Substitutions in a nanobody modelled against a lactococcin 972 family bacteriocin

The target is a lactococcin 972 family bacteriocin from Lachnospiraceae, and the sequence used may represent one domain of the protein. The site considered here consists mostly of loops, with a few strand residues, and mixes polar and hydrophobic side chains.

Target sequence: MTKGINKRLKKSISLAVTSIMVTLSISTTAFASPVFYTSEEGIGIEVNNSVGDVQTRAVIEGDKVSVLGGTLWATWNNGVTFRANYDHSYKVHRCSATNDHETRMRSEWASPGVRAISPWLSQTLSNNKVWASTEE

The binder is a 119-residue nanobody (VHH) with three variable loops, CDR1, CDR2 and CDR3. Residues are numbered sequentially along each chain, without an antibody numbering scheme.

Starting nanobody sequence: QVQLVESGGGLVQAGGSLRLSCAASGSISSYNTYGWYRQAPGKQRELVAAINSDGYTGYADSVKGRFTISRDNAKNTVYLQMNSLKPGDTAVYYCNLNDYSPYTLDTYWGQGTQVTVSS

The two are predicted to dock like this:
């Protein structure tokens, strides 16, 4: 049963698999970009307004990131509010926006090929995030 | 239920100034965003300026440097100071409030106030 755990040294393989995911995520998060987060909202990224009120354009599209086989990004309106967008070509999917006010704005579930878009959320000083989720 | 009442609109010559006010009544949470929008004849309504409860502000490119949004939380009132007005600023100006609960956004609009800028 040497491969049983493969390992059923489950404590170590499960911990190793979990640790590898957590460690890779944490290592990638700490030292490289992009940084990924996990929560009940799915897989997410922190988003930044491009910079204060220095003549910011009225609408700015953030960088697009591959998440769960789809494409996740934020749209900023006037530098004060943002929303999540998520495209997925073959899974039912949704997106959401969160901030430091423990506020969550979640899209409806969207069919494959239909863009999911969250309601607008006002920014906080930090921890503005957009999230993607798929049905299995 | 929140009601928004705009005031301060009117007729002004190009280069002049106006100050719009929007007084909000009713119960408003501590986390919210006021906005000023405008709609000229034949155009879609556009965002002019916004200010959130944390004091972040944002402006449309067409009004930056000329318009200033501010708020007085004690009076539940938002202001738009409009300087160096141009004929292209002629529109109906609407006050907007986005009031946040943890999972719900409640959006309110005023009736609008006319601003007319003449040559």
């Amino acid at each position: 049963m040497t491969k049983g755990i493969n390992k059923r040294l489950k404590k170590s393989i499960s911990l190793a698999v979990t640790s590898i995911m957590v460690t890779l995520s944490i290592s990638t998060t700490a030292f490289a970009s992009p940084v990924f987060y996990t929560s009940e909202e799915g897989i997410g990224i922190e988003v930044n307004n491009s910079v204060g009120d220095v003549q910011t354009r009225a609408v700015i599209e953030g960088d697009k990131v591959s998440v769960l086989g789809g494409t996740l990004w934020a749209t900023w309106n006037n530098g004060v509010t943002f929303r999540a967008n998520y495209d997925h070509s073959y899974k039912v999917h949704r997106c959401s926006a969160t901030n430091d006010h423990e506020t969550r704005m979640r899209s409806e579930w969207a069919s494959p090929g239909v863009r999911a878009i969250s309601p607008w959320l006002s920014q906080t000083l930090s921890n503005n995030k957009v999230w993607a989720s798929t049905e299995e | 239920q929140v009601q928004l009442v705009e005031s301060g609109g009117g007729l002004v010559q190009a280069g002049g100034s106006l100050r719009l006010s929007c007084a909000a009544s009713g119960s408003i949470s501590s986390y919210n965003t006021y906005g000023w929008y405008r709609q000229a004849p034949g155009k879609q309504r556009e965002l002019v300026a916004a200010i959130n409860s944390d004091g972040y502000t944002g402006y449309a490119d067409s009004v930056k440097g000329r318009f200033t949004i501010s708020r007085d939380n004690a009076k539940n009132t938002v202001y738009l100071q409009m300087n160096s007005l141009k004929p292209g600023d002629t529109a109906v100006y609407y006050c907007n409030l986005n009031d946040y609960s943890p999972y719900t956004l409640d959006t309110y609009w005023g009736q609008g106030t006319q601003v007319t800028v003449s040559s």

All structures and effects on binding are computed, reflecting a structure prediction model's assessment of the interface and no measurement. Each variant is made from, and compared with, the best design so far, called the current lead. Initially this is the starting nanobody, which has no reliable placement on the target.

Variant 1 carries N96H, at the base of CDR3, and is a poorer predicted binder than the current lead. Histidine is bulkier than asparagine, but neither design is placed with confidence, so no contact explains the difference.

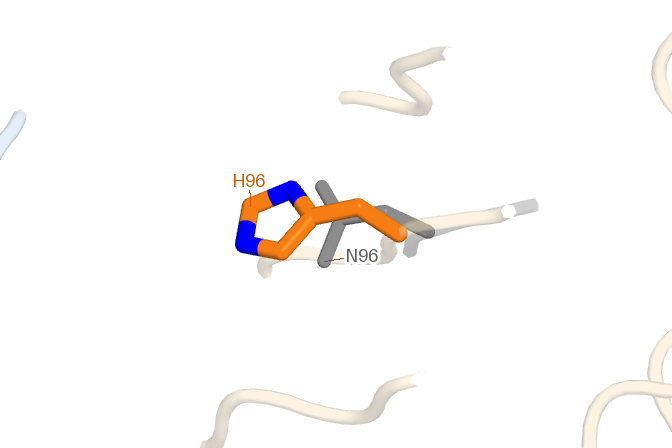
Close-up of N96H, with no target residue near enough to draw; close-ups show the old side chain in gray, the new one in orange and any target residues in blue. Throughout, dashed lines are the polar contacts of just the one model drawn; the text follows the consensus of the predictions, so the two can differ.

Variant 2 combines A50G in CDR2 with S101K, Y103N and T104S in CDR3, and underperforms in silico. The substitutions add a positive charge and shrink three side chains. The binding mode stays unresolved, and their separate effects are unknown.

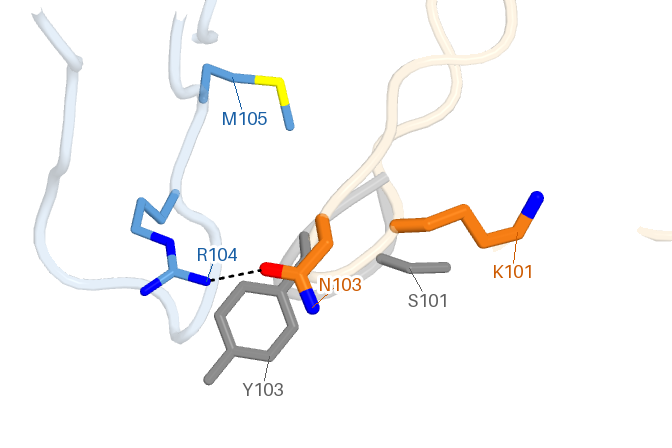
Y103N and S101K, shown with target Arg104 and Met105.

Variant 3, with D54L in CDR2 and Y100I, Y103G and T104H in CDR3, is a poorer predicted binder. It removes a negative charge and two tyrosine rings, and the nanobody still lacks a dependable position from which to read a cause.

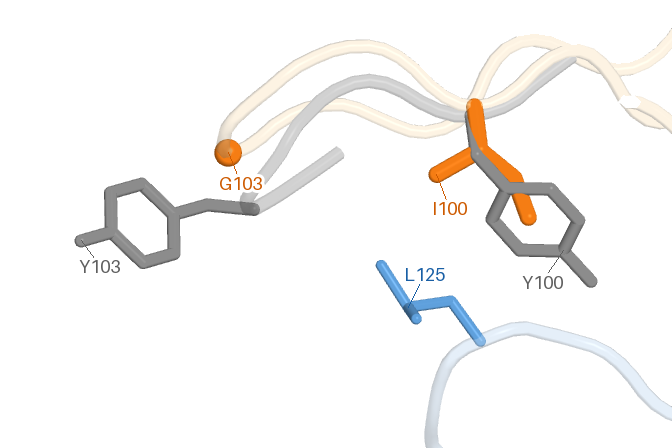
Y100I and Y103G, shown with target Leu125.

Variant 4 spreads Y31S, T57S, S101N and L105Y across all three loops and underperforms in silico. CDR1 loses an aromatic ring and CDR3 gains one, but no well-defined interface emerges.

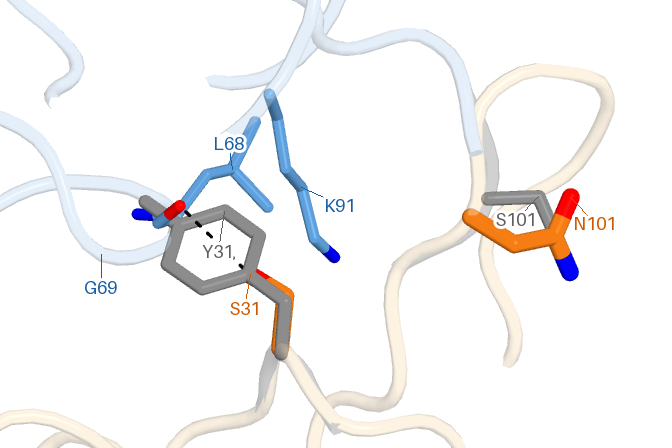
Y31S and S101N, shown with target Leu68, Gly69 and Lys91.

In variant 5, Y56H and T57Y in CDR2 together with S101D and Y103F in CDR3 give a poorer predicted binder. Rearranging the aromatic groups and adding an acidic side chain leaves the placement uncertain.

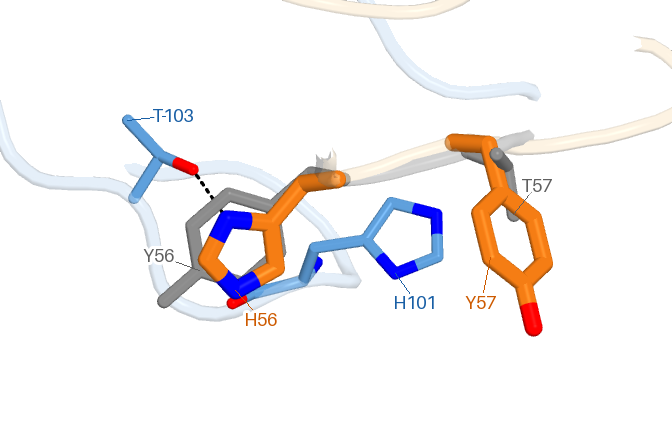
Y56H and T57Y, shown with target His101 and Thr103.

Variant 6 makes the single CDR3 substitution L105S and underperforms in silico. Exchanging a hydrophobic leucine for a small, polar serine does not by itself settle the nanobody on the target. The starting sequence remains the current lead.

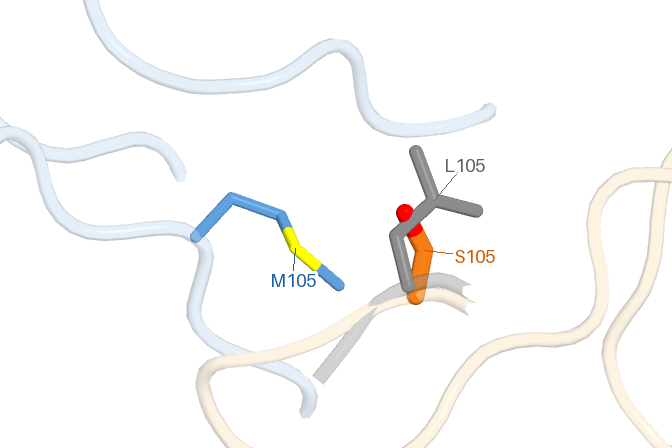
L105S, shown with target Met105.

Variant 7 combines G58N in CDR2 with Y100M, S101G and L105S in CDR3, and is a better predicted binder. A defined interface now appears where none could be read before. Binder Asn58 hydrogen-bonds to the backbone of target Asn78 and rests against that residue and Gly79. Binder Met100 lies against target Met105, Leu121 and Ser122, a partly hydrophobic patch that plausibly suits a flexible, nonpolar side chain. Binder Gly101 only grazes target Thr103 and Met105, while binder Ser105 contacts target Met105 and hydrogen-bonds to the backbone of Trp120.

Unchanged residues also engage: binder Tyr31, Thr33 and Asn52 converge on target Ser122, and binder Tyr56 lies along target Gln123 to Leu125. No single substitution can take the credit. Because L105S is unfavorable alone, any benefit it brings here presumably depends on its companions. All four are carried forward in the current lead.

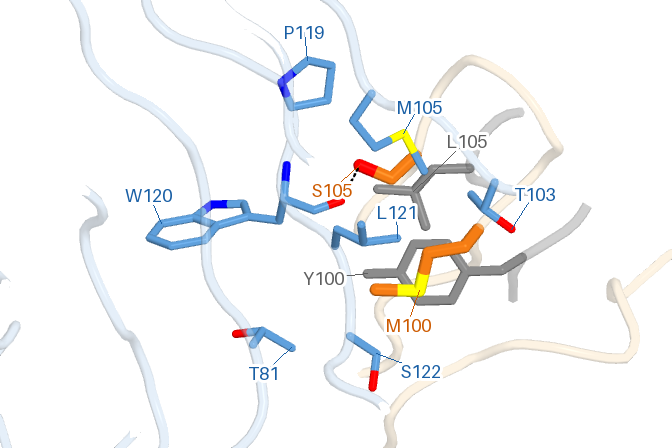
Y100M and L105S, shown with target residues including Met105, Trp120, Leu121 and Ser122.

Variant 8 introduces Y31F in CDR1 and A50V, N52T and N58I in CDR2, and is a far poorer predicted binder. In the current lead, binder Tyr31 hydrogen-bonds to target Asn99 and the Ser122 backbone, and binder Asn52 to target Ser122 and the Gln123 backbone. Binder Ala50 and Asn58 both meet target Asn78. The variant can no longer be placed reliably. Phenylalanine lacks the tyrosine hydroxyl, isoleucine lacks the asparagine amide and threonine has a shorter reach, so lost hydrogen bonding is a likely cause, although crowding by valine could contribute.

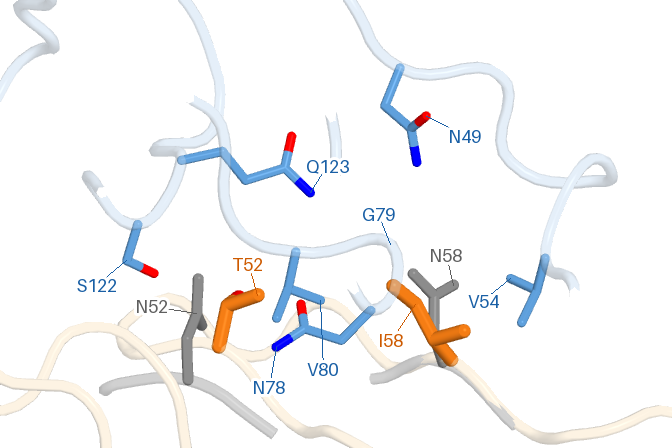
N58I and N52T, shown with target residues including Asn78, Gly79, Ser122 and Gln123.

Variant 9 applies N96H to the current lead and underperforms in silico by a wide margin. Binder Asn96 has no persistent contact with the target, yet with histidine the binding mode becomes uncertain. The contacts do not explain this; one possibility is that the larger ring disturbs the base of CDR3.

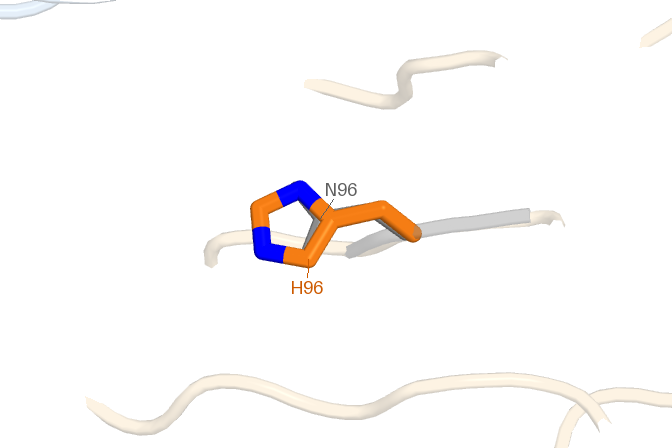
N96H, with no target residue near enough to draw.

Variant 10, carrying T33L in CDR1 and D54Y, Y56N and N58L in CDR2, is a much poorer predicted binder. In the current lead, binder Thr33 sits against target Val80 and Thr81 and hydrogen-bonds to Ser122. Binder Asp54 hydrogen-bonds to target His101, and binder Tyr56 and Asn58 to the target backbone at Leu125 and Asn78, respectively. The variant has no dependable pose. Its leucine side chains cannot form hydrogen bonds and asparagine offers less surface than tyrosine, so several anchors may weaken at once.

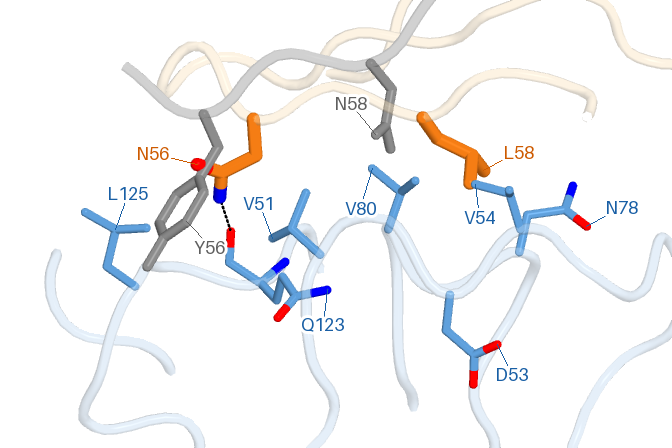
N58L and Y56N, shown with target residues including Asn78, Val80, Gln123 and Leu125.

Variant 11 contains T33L in CDR1, Y56V and Y59I in CDR2 and M100N in CDR3, and strongly underperforms in silico. Its placement is again uncertain. Binder Tyr59 has no consistent target contact in the current lead, but the other three positions all engage the target stretch from Leu121 to Leu125. A polar asparagine probably suits target Met105 and Leu121 less well than methionine does, and valine cannot span the surface that binder Tyr56 covers. These effects cannot be separated from those of T33L and Y59I.

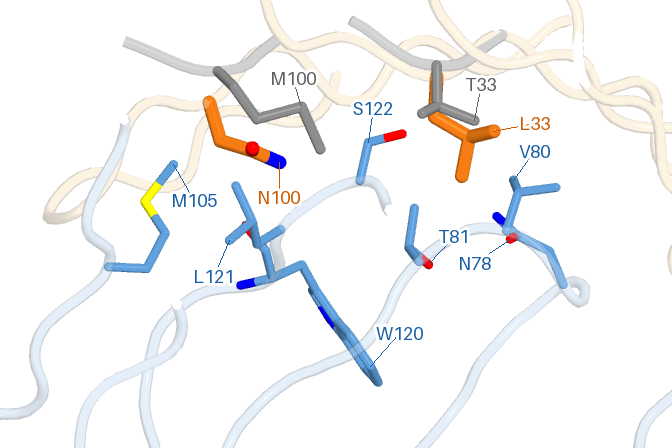
M100N and T33L, shown with target residues including Val80, Thr81, Met105, Leu121 and Ser122.

Variant 12 makes the single CDR3 substitution N98I and is a far better predicted binder. Binder Asn98 only brushes target Asn78 and Thr81, whereas Ile98 packs against Thr81. The branched hydrocarbon probably fits the threonine methyl group better and avoids burying an amide that has no hydrogen-bond partner on the target. Contacts also shift along CDR3. Binder Ser105 now leans on target Trp120, while target Arg104 loses its backbone hydrogen bond with binder Pro102 and its close contact with binder Tyr103. The gains apparently outweigh these losses, and N98I joins the current lead.

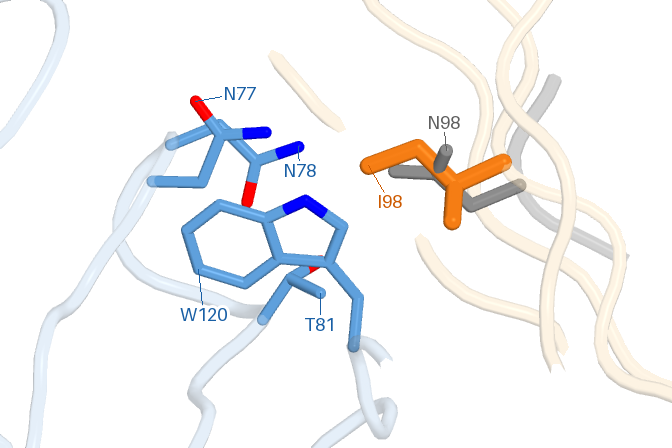
N98I, shown with target Asn77, Asn78, Thr81 and Trp120.

Variant 13 combines Y31S in CDR1, N52G and D54E in CDR2 and T107I in CDR3, and underperforms heavily in silico. Binder Tyr31 nestles among target His101, Thr103, Leu121 and Ser122 and hydrogen-bonds to Asn99 and the Ser122 backbone, whereas serine keeps no stable contact. Binder Gly52 gives up the asparagine's hydrogen bonds to target Ser122 and Gln123. Binder Glu54 retains the bond to target His101 and adds packing there and on Thr124, and position 107 stays peripheral. Elsewhere, binder Thr33 trades its hydrogen bond to target Ser122 for bonds to Asn78 and Thr81, and binder Tyr56 loses contact with target Thr124. Truncating positions 31 and 52 is the likeliest cause of the decline, although neither change is isolated.

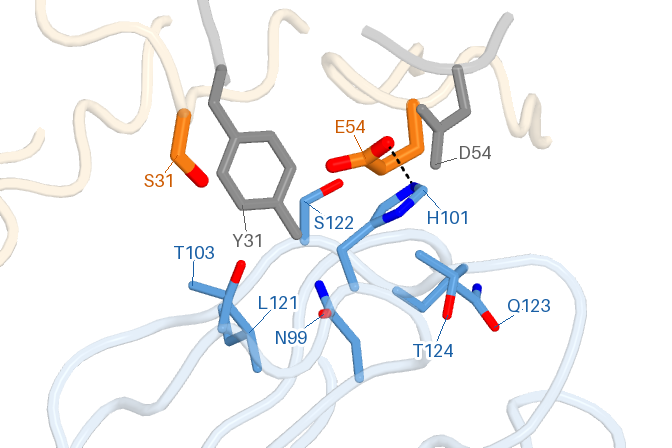
Y31S and D54E, shown with target residues including Asn99, His101, Ser122 and Thr124.

Variant 14 places N96H in the background containing Ile98 and is a far poorer predicted binder. As before, binder Asn96 makes no lasting target contact, and confidence in the pose disappears with histidine. The penalty recurs across backgrounds, which is consistent with an indirect effect on the nanobody's own structure.

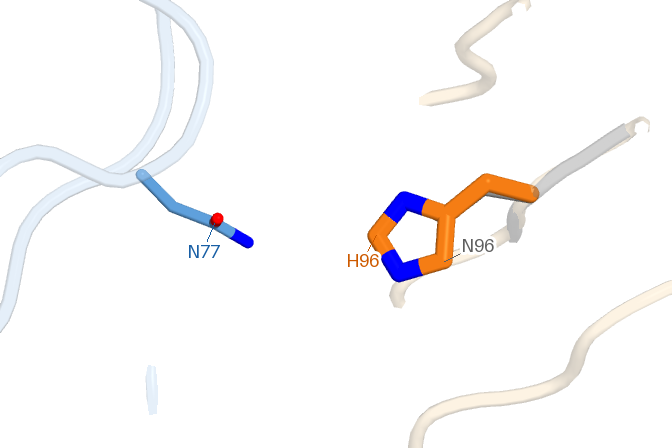
N96H, shown with target Asn77.

Variant 15 carries Y103N in CDR3 and outperforms the current lead in silico. Binder Tyr103 makes only glancing contact with target Arg104, Met105, Arg106 and Pro119. Asparagine instead lies against target Arg106 and hydrogen-bonds to its backbone, suggesting that a compact amide fits this loop better than a loosely held ring. Binder Thr33 also switches its hydrogen bond from target Ser122 to Thr81, and binder Tyr56 regains a bond to the target Leu125 backbone. Y103N was part of unsuccessful variant 2, but there it came with other substitutions in a nanobody lacking a defined interface. Here it is carried forward.

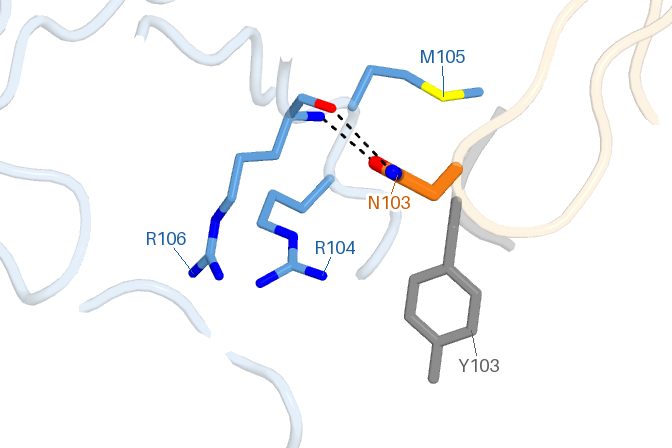
Y103N, shown with target Arg104, Met105 and Arg106.

Variant 16, with D54S in CDR2, is a poorer predicted binder. The hydrogen bond from binder Asp54 to target His101 is lost, and serine only skims His101 and Gln123. Binder Thr33 also ceases to pack against target Val80. Since glutamate keeps the bond in variant 13, the histidine appears to favor a carboxylate, or at least an acceptor with more reach than serine. Asp54 is retained.

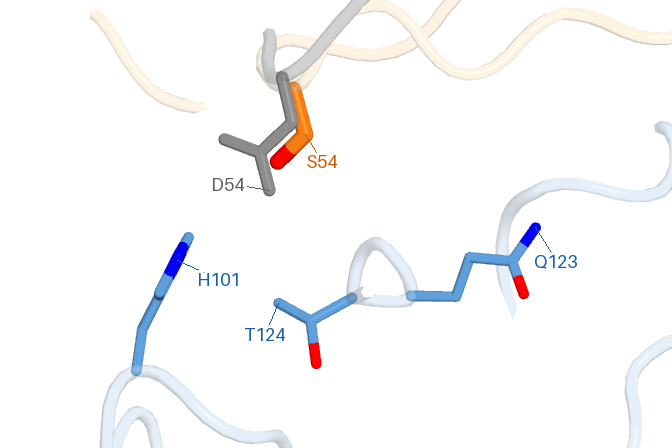
D54S, shown with target His101, Gln123 and Thr124.

Variant 17 makes the CDR3 substitution N103A and underperforms in silico. Alanine loses the asparagine's packing and backbone hydrogen bond at target Arg106, leaving faint contacts with Arg104, Met105 and Pro119. Both the larger tyrosine and the smaller alanine fall short of asparagine, so its advantage probably comes from its specific fit to the target loop more than from reduced bulk.

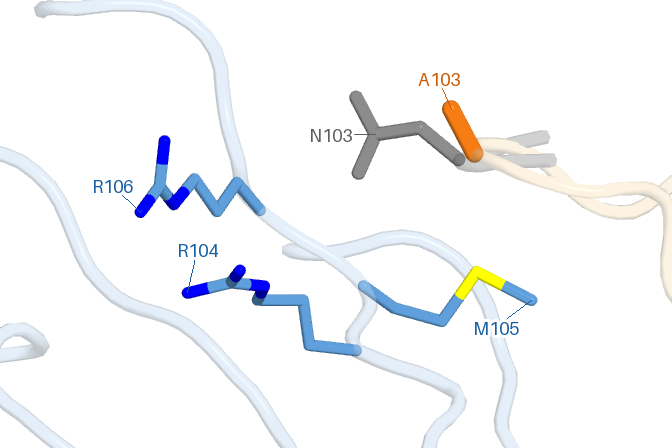
N103A, shown with target Arg104, Met105 and Arg106.

The best design overall is variant 15, which carries G58N, N98I, Y100M, S101G, Y103N and L105S. It is a far better predicted binder than the starting nanobody, and its interface is modelled with confidence.

Final nanobody sequence: QVQLVESGGGLVQAGGSLRLSCAASGSISSYNTYGWYRQAPGKQRELVAAINSDGYTNYADSVKGRFTISRDNAKNTVYLQMNSLKPGDTAVYYCNLIDMGPNTSDTYWGQGTQVTVSS

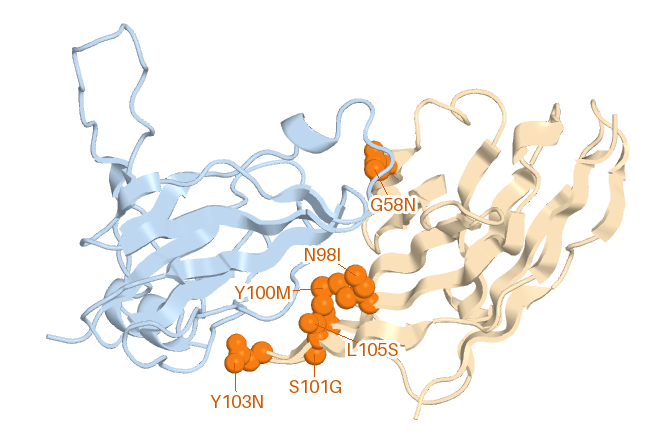
The whole final complex, with the target in pale blue, the binder in pale orange and the side chains that differ from the start as orange spheres.

Against this target, the predictions favor a CDR3 with nonpolar side chains at positions 98 and 100 and compact residues beyond them. In the final model, binder Ile98 contacts target Thr81 and Trp120, and binder Met100 covers target Met105, Trp120, Leu121 and Ser122. Binder Asn103 and Ser105 hydrogen-bond to the target backbone at Arg106 and Trp120, respectively. Single substitutions support Ile98 and Asn103, whereas Met100, Gly101 and Ser105 are supported only as a group with Asn58.

In CDR1 and CDR2, the predictions favor residues that combine hydrogen bonding with a close fit. These are a tyrosine at 31 reaching target Asn99 and Ser122, a tyrosine at 56 along target Thr124 and Leu125, and a threonine at 33 against target Val80 and Thr81. Asparagines at 52 and 58 bond to the target backbone, and an aspartate at 54 pairs with target His101. Of these positions, only 54 is tested alone. Binder Ala50 and the unvaried framework residues Tyr37, Glu46, Leu47 and Asp61 extend the interface over target Val54, Thr56, Ala58, Asn77 and Asn78.

The predictions disfavor histidine at binder position 96, serine at 54, and alanine or tyrosine in place of Asn103. They also disfavor combinations that shrink the interface tyrosines, replace the hydrogen-bonding side chains of CDR1 and CDR2 with hydrophobic ones, or put a polar amide in place of Met100.